User: The target is CbpM, a chaperone modulatory protein from Acetobacteraceae, or possibly one domain of it. What is its site like?

Target sequence: MITIDLLCARFTPLAPEDVRRWVADGLLRPEEGEVFGEIDVERVRLIIDLRDTLDLGEDALPVVLGLLDQVYALRRQLRALTRED

Starting minibinder: NTKLAVLLFLIYFLSYEFYSEYKKLFRYLGFGDHHHDDVDDDDDDDDDDEDEYIYLIRRVRRSALSFKRSLEYLNQ

A model of the two together, with the target as the first chain:
Amino acid sequence: MITIDLLCARFTPLAPEDVRRWVADGLLRPEEGEVFGEIDVERVRLIIDLRDTLDLGEDALPVVLGLLDQVYALRRQLRALTRED
Amino acid sequence: NTKLAVLLFLIYFLSYEFYSEYKKLFRYLGFGDHHHDDVDDDDDDDDDDEDEYIYLIRRVRRSALSFKRSLEYLNQ
């Protein structure tokens, strides 16, 4: 778990206002107090590559991340149904 | 347009992944009676939920970057 300041330092240059905008848009799901887990760190890495390396517009980010979340949610449900306890 | 092509690739890739997971659900519930092939169900992946999500994110990222690289080669 890392704070927004450590997150931005890790992905320099990354502006905290960009991270906060992505949280407000629902692209990131930090814990309380702007604390980011490993999953959110990897989502930030993906967002940066989509925007900066792949040159996608900000409008595309919710589409891509939304679809990714749907795949993961279905996979979690399936594993919960097939879990061997 | 390269931007559009990358976006469409990502939508297609993720839609295909969703369909693949949905097919597994049908097989588990016994509704899908298709032949099954478990040859590449890779068992070296971590089964932790967080590791699975991170793996999916990395696959998406690598696939998109590879696709863009291929497009740039074709546009030489």
């Amino acid at each position: 778990m890392i704070t927004i300041d450590l997150l931005c330092a890790r992905f320099t240059p990354l502006a905290p206002e960009d991270v906060r905008r992505w949280v407000a848009d629902g692209l990131l799901r930090p814990e309380e107090g702007e604390v980011f887990g490993e999953i959110d760190v990897e989502r930030v890495r993906l967002i940066i590559d989509l925007r900066d390396t792949l040159d996608l517009g900000e409008d595309a980010l919710p589409v891509v991340l939304g679809l990714l979340d749907q795949v993961y949610a279905l996979r979690r449900q399936l594993r919960a149904l097939t879990r061997e306890d | 347009n390269t931007k559009l092509a990358v976006l469409l690739f990502l939508i297609y890739f993720l839609s295909y992944e969703f369909y693949s997971e949905y097919k597994k659900l049908f097989r588990y519930l016994g509704f899908g009676d298709h032949h099954h092939d478990d040859v590449d169900d890779d068992d070296d992946d971590d089964d932790d939920d967080e590791d699975e999500y991170i793996y999916l994110i990395r696959r998406v990222r690598r696939s998109a970057l590879s696709f863009k690289r291929s497009l740039e080669y074709l546009n030489q």

Expert: The site is mostly helical. A hydrophobic strip includes the target's Val64, Leu67, Leu68, Val71 and Leu74, with its Arg75, Arg76 and Arg79 toward one end and Glu38 and Glu42 to one side. Two binder helices lie against it. All structures and outcomes here are model predictions, not measurements.

User: Each round mutates the running best binder, initially the starting one. What's the binding outcome of glutamate 21 to phenylalanine with arginine 61 to asparagine?

Expert: A predicted reduction. Phe21 adds packing on the target's Val71 but gives up the salt bridge to its Arg75. Asn61 trades a salt bridge with target Asp49 for a hydrogen bond. Either lost charge pair could be responsible.

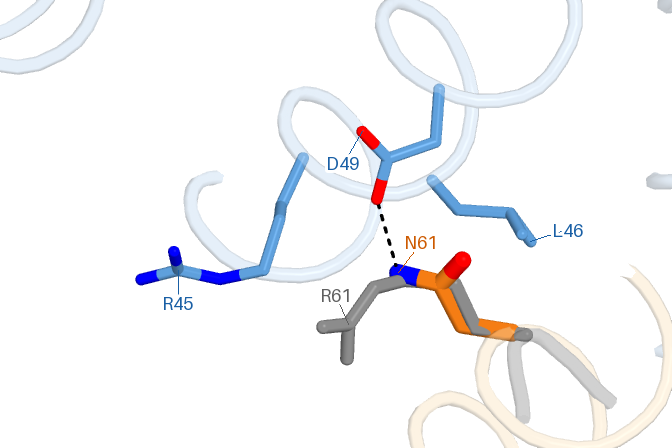
Arginine 61 to asparagine beside target Arg45, Leu46 and Asp49, with the old side chain gray, the new one orange and target residues blue. The close-ups each come from a single predicted structure, whose polar contacts are dashed; a bond that most other predictions lack is treated as absent in the text.

User: How does glutamate 50 to phenylalanine with lysine 68 to arginine compare with the running best?

Expert: Its predicted affinity matches closely. Phe50 rests on target Ile39 as glutamate does, and Arg68 preserves the hydrogen bond to the backbone of target Thr53.

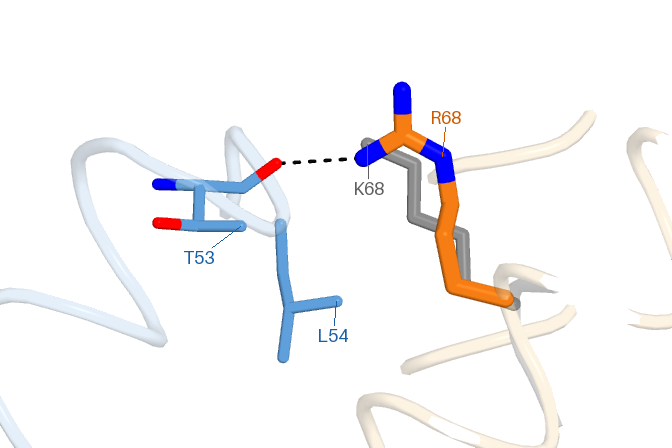
Lysine 68 to arginine, with target Thr53 and Leu54.

User: After lysine 24 to arginine and glutamate 52 to aspartate, does the binder bind more or less avidly?

Expert: Apparently neither; modelled binding looks unchanged. Arg24 stays on target Leu78 and avoids lysine's closeness to the positive Arg75. The shorter Asp52 loses the salt bridges to target Arg75 and Arg79, which may therefore be dispensable.

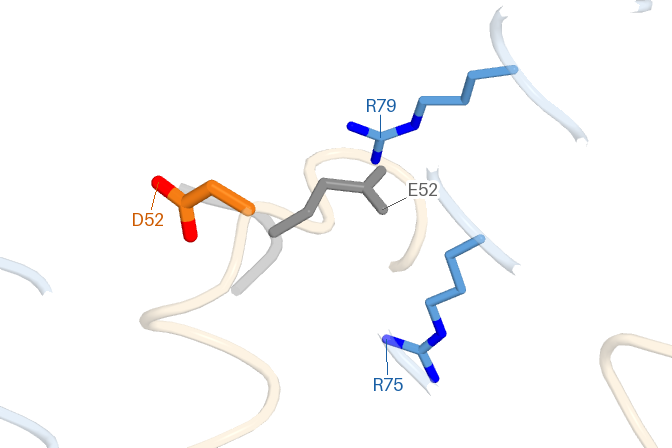
Glutamate 52 to aspartate, with target Arg75 and Arg79.

User: Would leucine 10 to lysine with leucine 14 to alanine outcompete the running best?

Expert: No, it is predicted to lose badly. Both leucines sit against target Val64, and Leu14 also covers the target's Leu67 and Leu68. The variant has no reliable placement, plausibly because a charge and a cavity disrupt this hydrophobic patch.

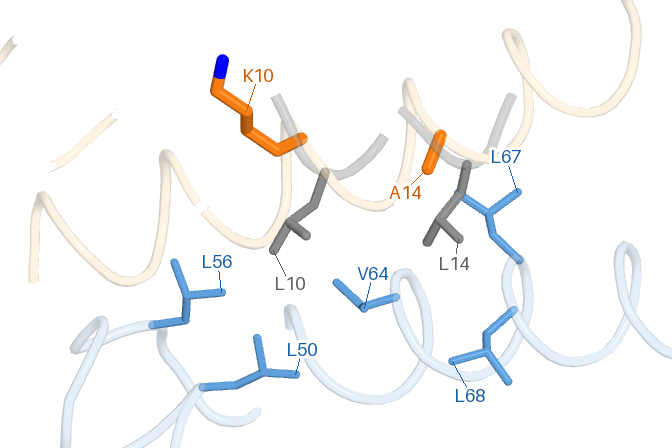
Leucine 10 to lysine and leucine 14 to alanine, overlaid on the earlier pose, with target Leu50, Leu56, Val64, Leu67 and Leu68.

User: What comes of glutamate 50 to methionine with leucine 65 to methionine?

Expert: No meaningful shift is predicted. Met50 keeps the contact with target Ile39. The flexible Met65 still lies on the target's Thr53 and Leu54 and also reaches its Asp49, without evident benefit.

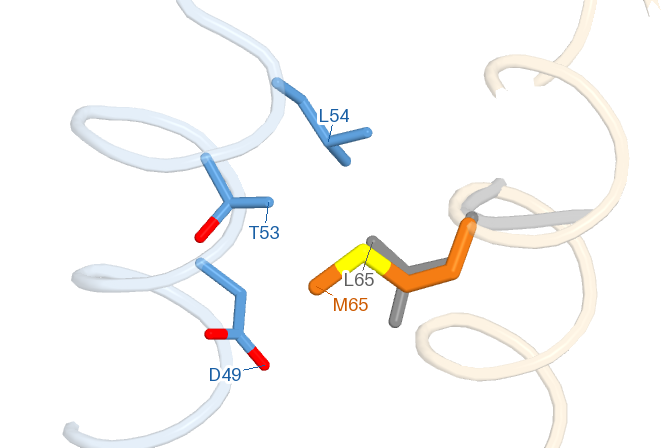
Leucine 65 to methionine, with target Asp49, Thr53 and Leu54.

User: How does leucine 14 to proline with glutamate 50 to leucine compare?

Expert: It falls short in predicted affinity, and its position on the target is uncertain. Proline is the likelier cause: it disrupts helices and removes leucine's hydrophobic reach, whereas binder position 50 accepts other nonpolar residues.

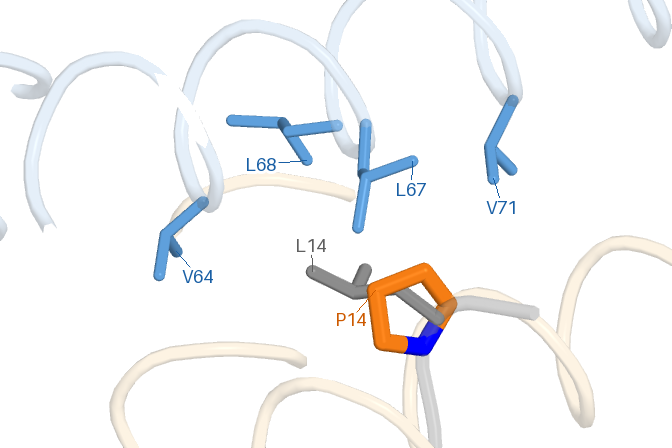
Leucine 14 to proline, with target Val64, Leu67, Leu68 and Val71.

User: Is binding tighter or looser after leucine 10 to lysine and tyrosine 22 to phenylalanine?

Expert: Far looser, the prediction suggests, with no dependable binding arrangement. Phenylalanine retains the ring that Tyr22 sets against target Leu74, so suspicion falls on the charge introduced beside target Val64.

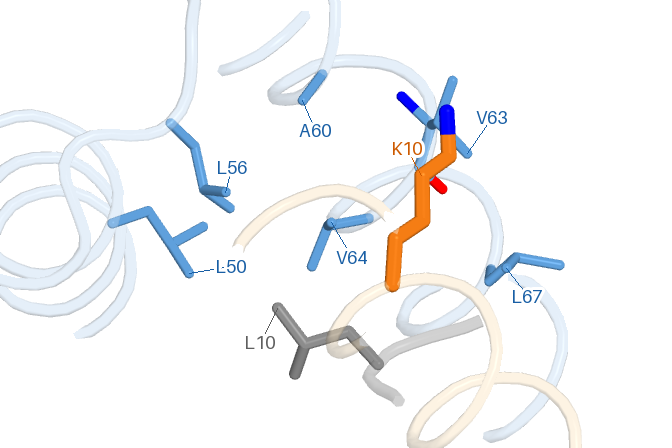
Leucine 10 to lysine, overlaid on the earlier pose, with target Leu50, Leu56, Ala60, Val63, Val64 and Leu67.

User: Would arginine 61 to tyrosine with lysine 68 to leucine outcompete the running best?

Expert: Plausibly not; they are evenly matched in the predictions. Tyr61 gives up the salt bridge but lies against target Asp49 and Leu54. Leu68 keeps touching target Leu54 while losing the hydrogen bond to its neighbour Thr53. Neither polar link seems essential.

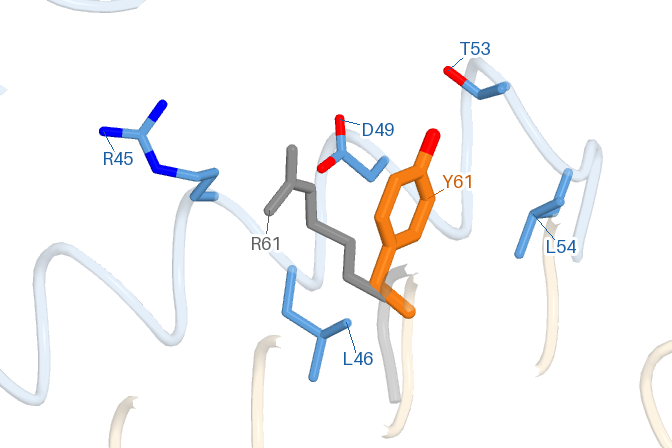
Arginine 61 to tyrosine, with target Arg45, Leu46, Asp49, Thr53 and Leu54.

User: What's the outcome of leucine 25 to isoleucine with glutamate 50 to arginine?

Expert: Little change in computed binding. Ile25 touches target Leu74 as well as Leu78, and Arg50 pairs with target Glu38. Meanwhile, the binder's Lys3 loses its salt bridge to target Asp55, perhaps offsetting those gains.

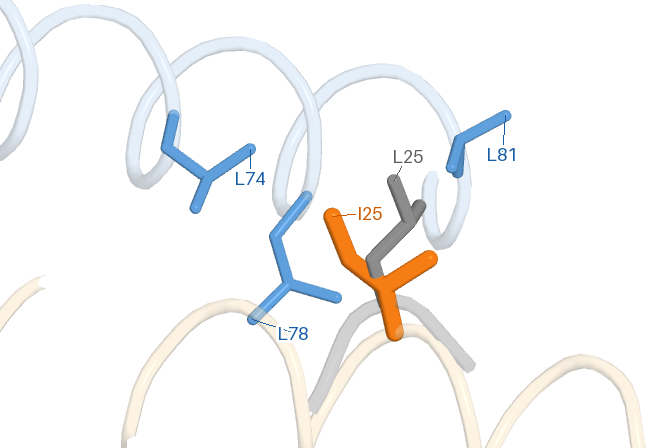
Leucine 25 to isoleucine, with target Leu74, Leu78 and Leu81.

User: How does leucine 25 to isoleucine compare when paired with glutamate 52 to aspartate?

Expert: It is predicted to stay level with the running best. Ile25 again adds target Leu74. Here Asp52 holds the salt bridge to target Arg79, though not to Arg75, so the shorter acid seems tolerated with or without a partner.

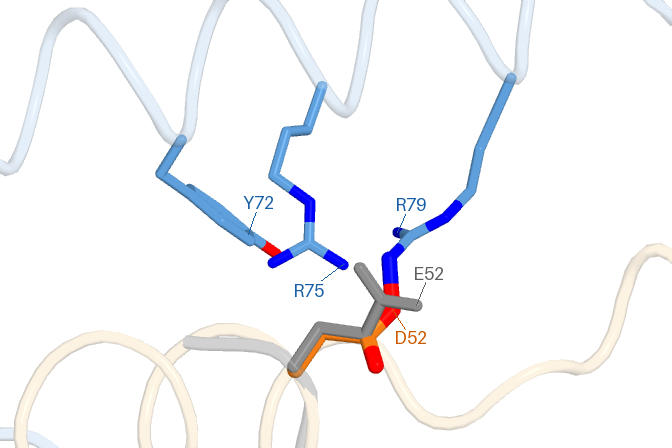
Glutamate 52 to aspartate, with target Tyr72, Arg75 and Arg79.

User: Does the binder hold more or less avidly after isoleucine 11 to leucine and aspartate 49 to glutamate?

Expert: Neither, in the model. The longer Glu49 pairs with target Arg79 as well as Arg76, but Leu11 only grazes target Val63 and Leu67, where isoleucine fits snugly. The effects may cancel.

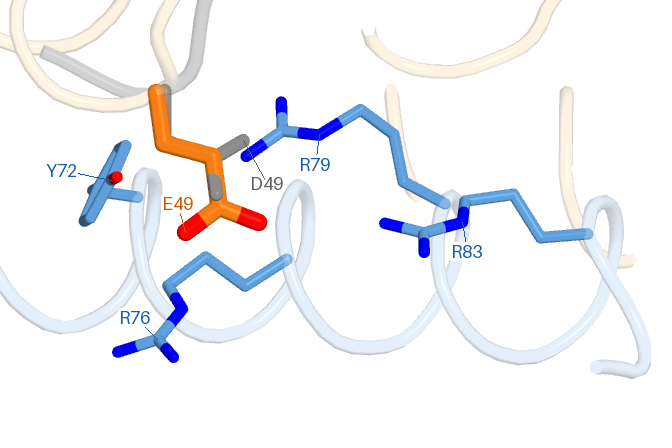
Aspartate 49 to glutamate, with target Tyr72, Arg76, Arg79 and Arg83.

User: Would aspartate 47 to glutamate with tyrosine 53 to lysine win out?

Expert: Probably not; a tie is predicted. Neither acid at binder position 47 steadily touches the target. Lys53 still lies against target Ile39 and Tyr72, but loses tyrosine's packing on target Leu68 and hydrogen bonds to Arg43 and Asp69, apparently at little cost.

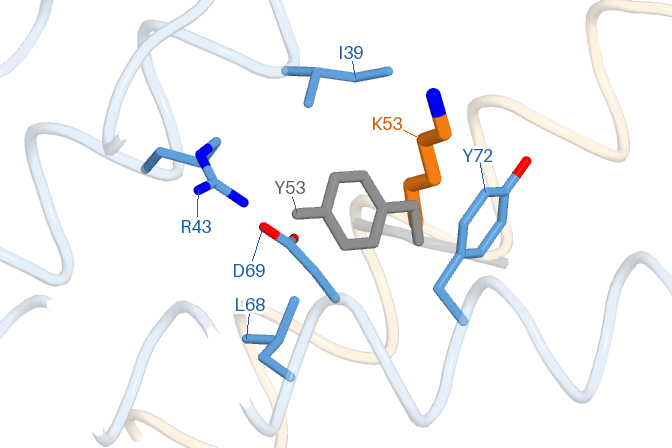
Tyrosine 53 to lysine, with target Ile39, Arg43, Leu68, Asp69 and Tyr72.

User: What results from leucine 25 to tyrosine with aspartate 49 to valine?

Expert: No real shift in expected binding. Tyr25 takes over leucine's contact with target Leu78. Val49 exchanges the salt bridge to target Arg76 for packing on its Tyr72 and Arg79, suggesting that an acid is optional here.

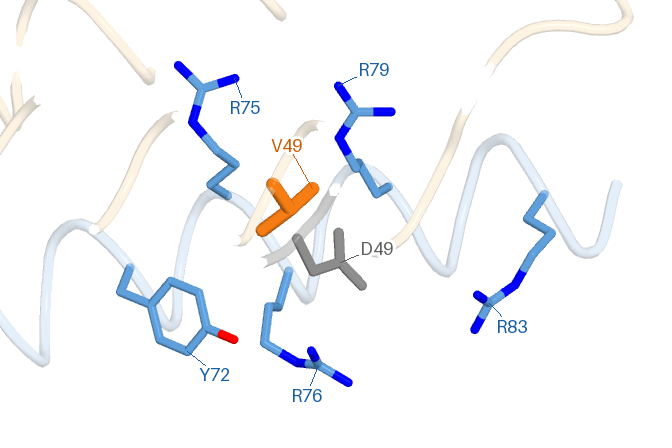
Aspartate 49 to valine, with target Tyr72, Arg75, Arg76, Arg79 and Arg83.

User: How does phenylalanine 18 to isoleucine with tyrosine 53 to leucine compare?

Expert: It outperforms the running best in predicted affinity, and both mutations carry forward. Ile18 keeps phenylalanine's target partners, Gln70, Val71 and Leu74. Leu53 retains only target Ile39 and Tyr72, while the binder's Glu17 gains a salt bridge to target Arg75. Smaller side chains may let the helices settle better, but neither mutation can be credited alone.

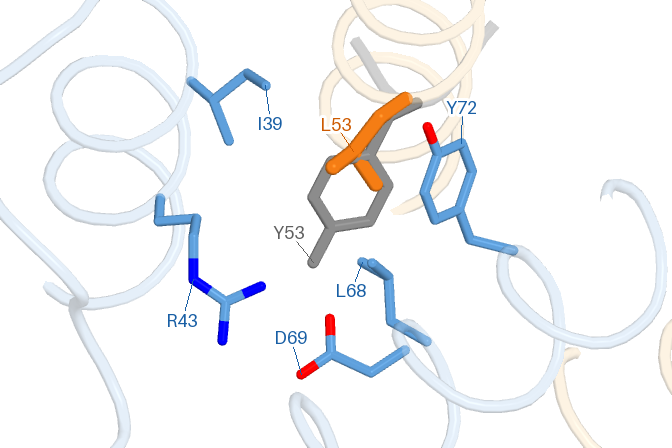
Tyrosine 53 to leucine, with target Ile39, Arg43, Leu68, Asp69 and Tyr72.

User: After leucine 10 to glutamine and glutamate 52 to phenylalanine, is binding stronger or weaker?

Expert: Much weaker, as modelled, with no trustworthy pose. Phe52 cannot form glutamate's salt bridges to target Arg75 and Arg79, but those appear dispensable in an earlier round. A polar group against target Val64 is the likelier problem, echoing the lysine variants.

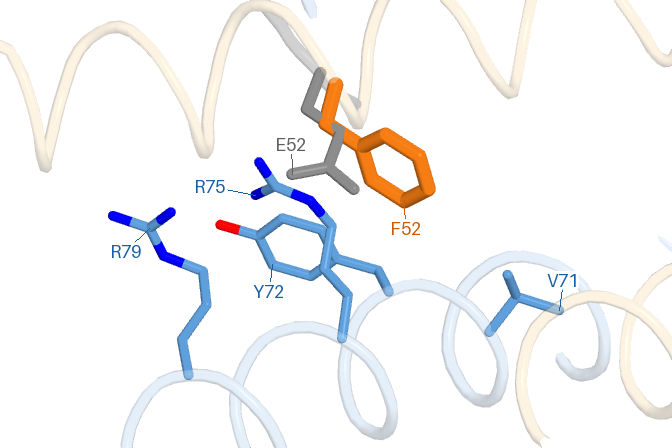
Glutamate 52 to phenylalanine, with target Val71, Tyr72, Arg75 and Arg79.

User: Would lysine 3 to arginine with leucine 53 to histidine outcompete the running best?

Expert: Yes, it is predicted to, and it becomes the running best. Arg3 rests on target Asp55 as lysine does, and His53 keeps leucine's contacts with target Ile39 and Tyr72. The unchanged partners leave the gain unexplained.

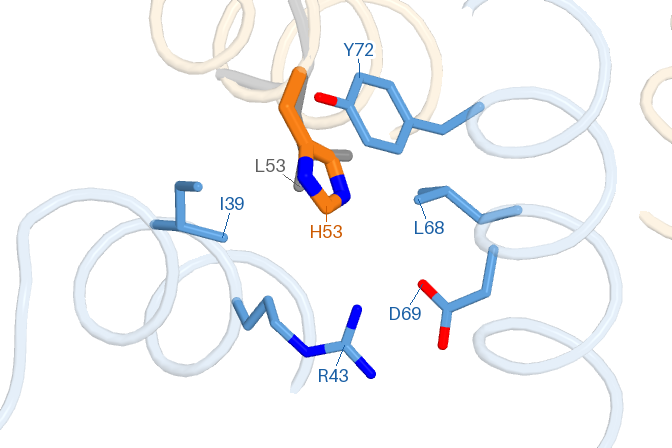
Leucine 53 to histidine, with target Ile39, Arg43, Leu68, Asp69 and Tyr72.

User: What's the outcome of aspartate 44 to valine with isoleucine 54 to leucine?

Expert: Predicted binding holds steady, so neither mutation is kept. Val44, in a binder loop, merely brushes target Arg79, where aspartate has no lasting contact. The similarly sized Leu54 covers the same target residues as isoleucine: Glu38, Ile39 and Glu42.

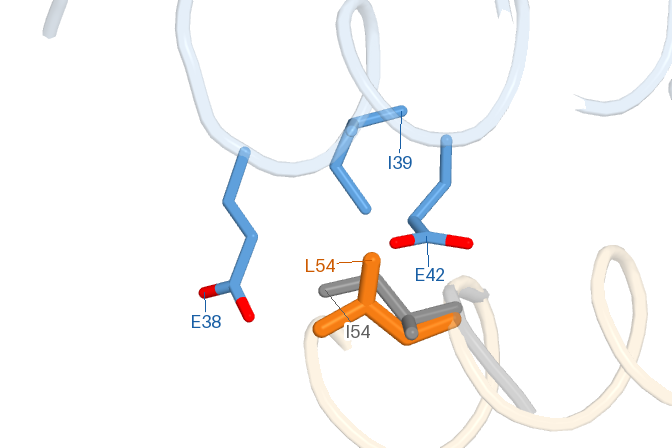
Isoleucine 54 to leucine, with target Glu38, Ile39 and Glu42.

User: How does asparagine 1 to serine with arginine 59 to isoleucine compare?

Expert: It comes out ahead in computed affinity and becomes the running best. Neither new residue steadily touches the target. However, replacing Arg59 removes a positive charge near target Arg75, and the binder's Asp48 gains a salt bridge to target Arg79. Reduced repulsion is plausible, though Ser1 may contribute.

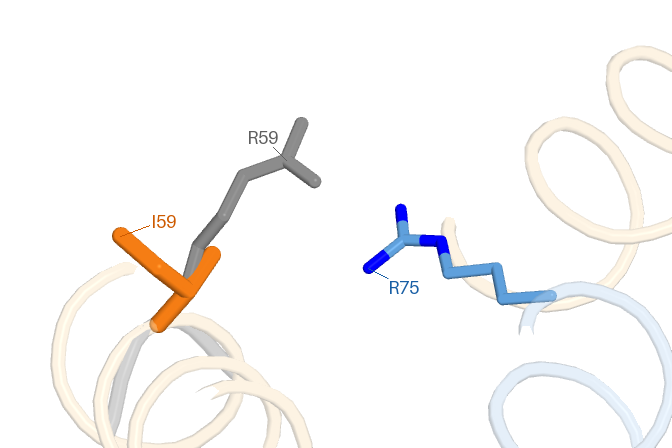
Arginine 59 to isoleucine, with target Arg75.

User: Does it bind more or less avidly after leucine 14 to glutamine and tyrosine 22 to aspartate?

Expert: Far less avidly, by prediction. Gln14 loses leucine's hold on target Leu67, and Asp22 leaves target Leu74 to pair with its Arg75. The binder shifts, its Val6 and Ile11 slipping off target Leu54 and Val63, respectively. New salt bridges apparently cannot replace that hydrophobic packing.

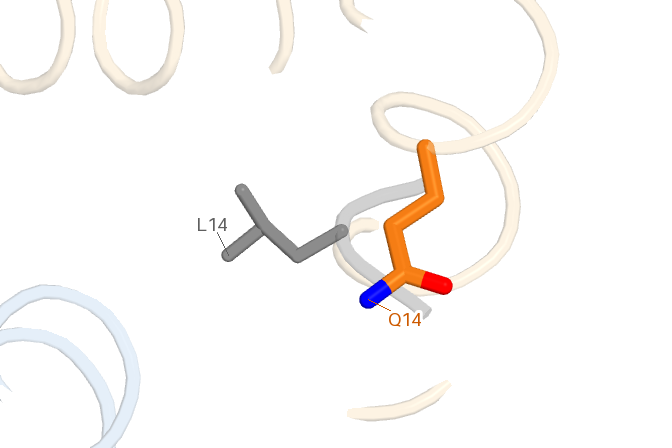
Leucine 14 to glutamine, with the old binder overlaid on the new pose and no target residue near enough to draw.

User: Which design is best overall?

Expert: The one carrying Ser1, Arg3, Ile18, His53 and Ile59. It is predicted to bind far better than the start, with a confidently modelled interface.

Final sequence: STRLAVLLFLIYFLSYEIYSEYKKLFRYLGFGDHHHDDVDDDDDDDDDDEDEHIYLIRIVRRSALSFKRSLEYLNQ

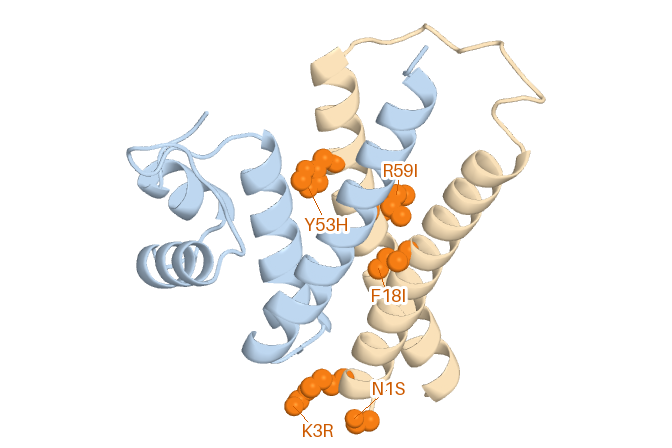
The whole final complex, with the target pale blue, the binder pale orange and side chains that differ from the start as orange spheres.

User: What does this target want from a binder?

Expert: The predictions favor a hydrophobic face, above all leucines at binder positions 10 and 14 against target Val64 and Leu67. The binder's Ile11, Ile18, Tyr22, Leu56, Ile57 and Val60 extend that face, though its positions 56, 57 and 60 are untested. Histidine suits binder position 53, against target Ile39 and Tyr72, while positions 25 and 50 accept varied side chains.

Around the target's Arg75, Arg76 and Arg79, the favored design places acids at binder positions 17, 21, 48, 49 and 52 and no positive charge at 59, although several individual salt bridges look optional. Since the mutations come in pairs, these attributions remain inferences. The clearest things to avoid are charged or polar residues at binder position 10, and small, polar or helix-breaking residues at 14.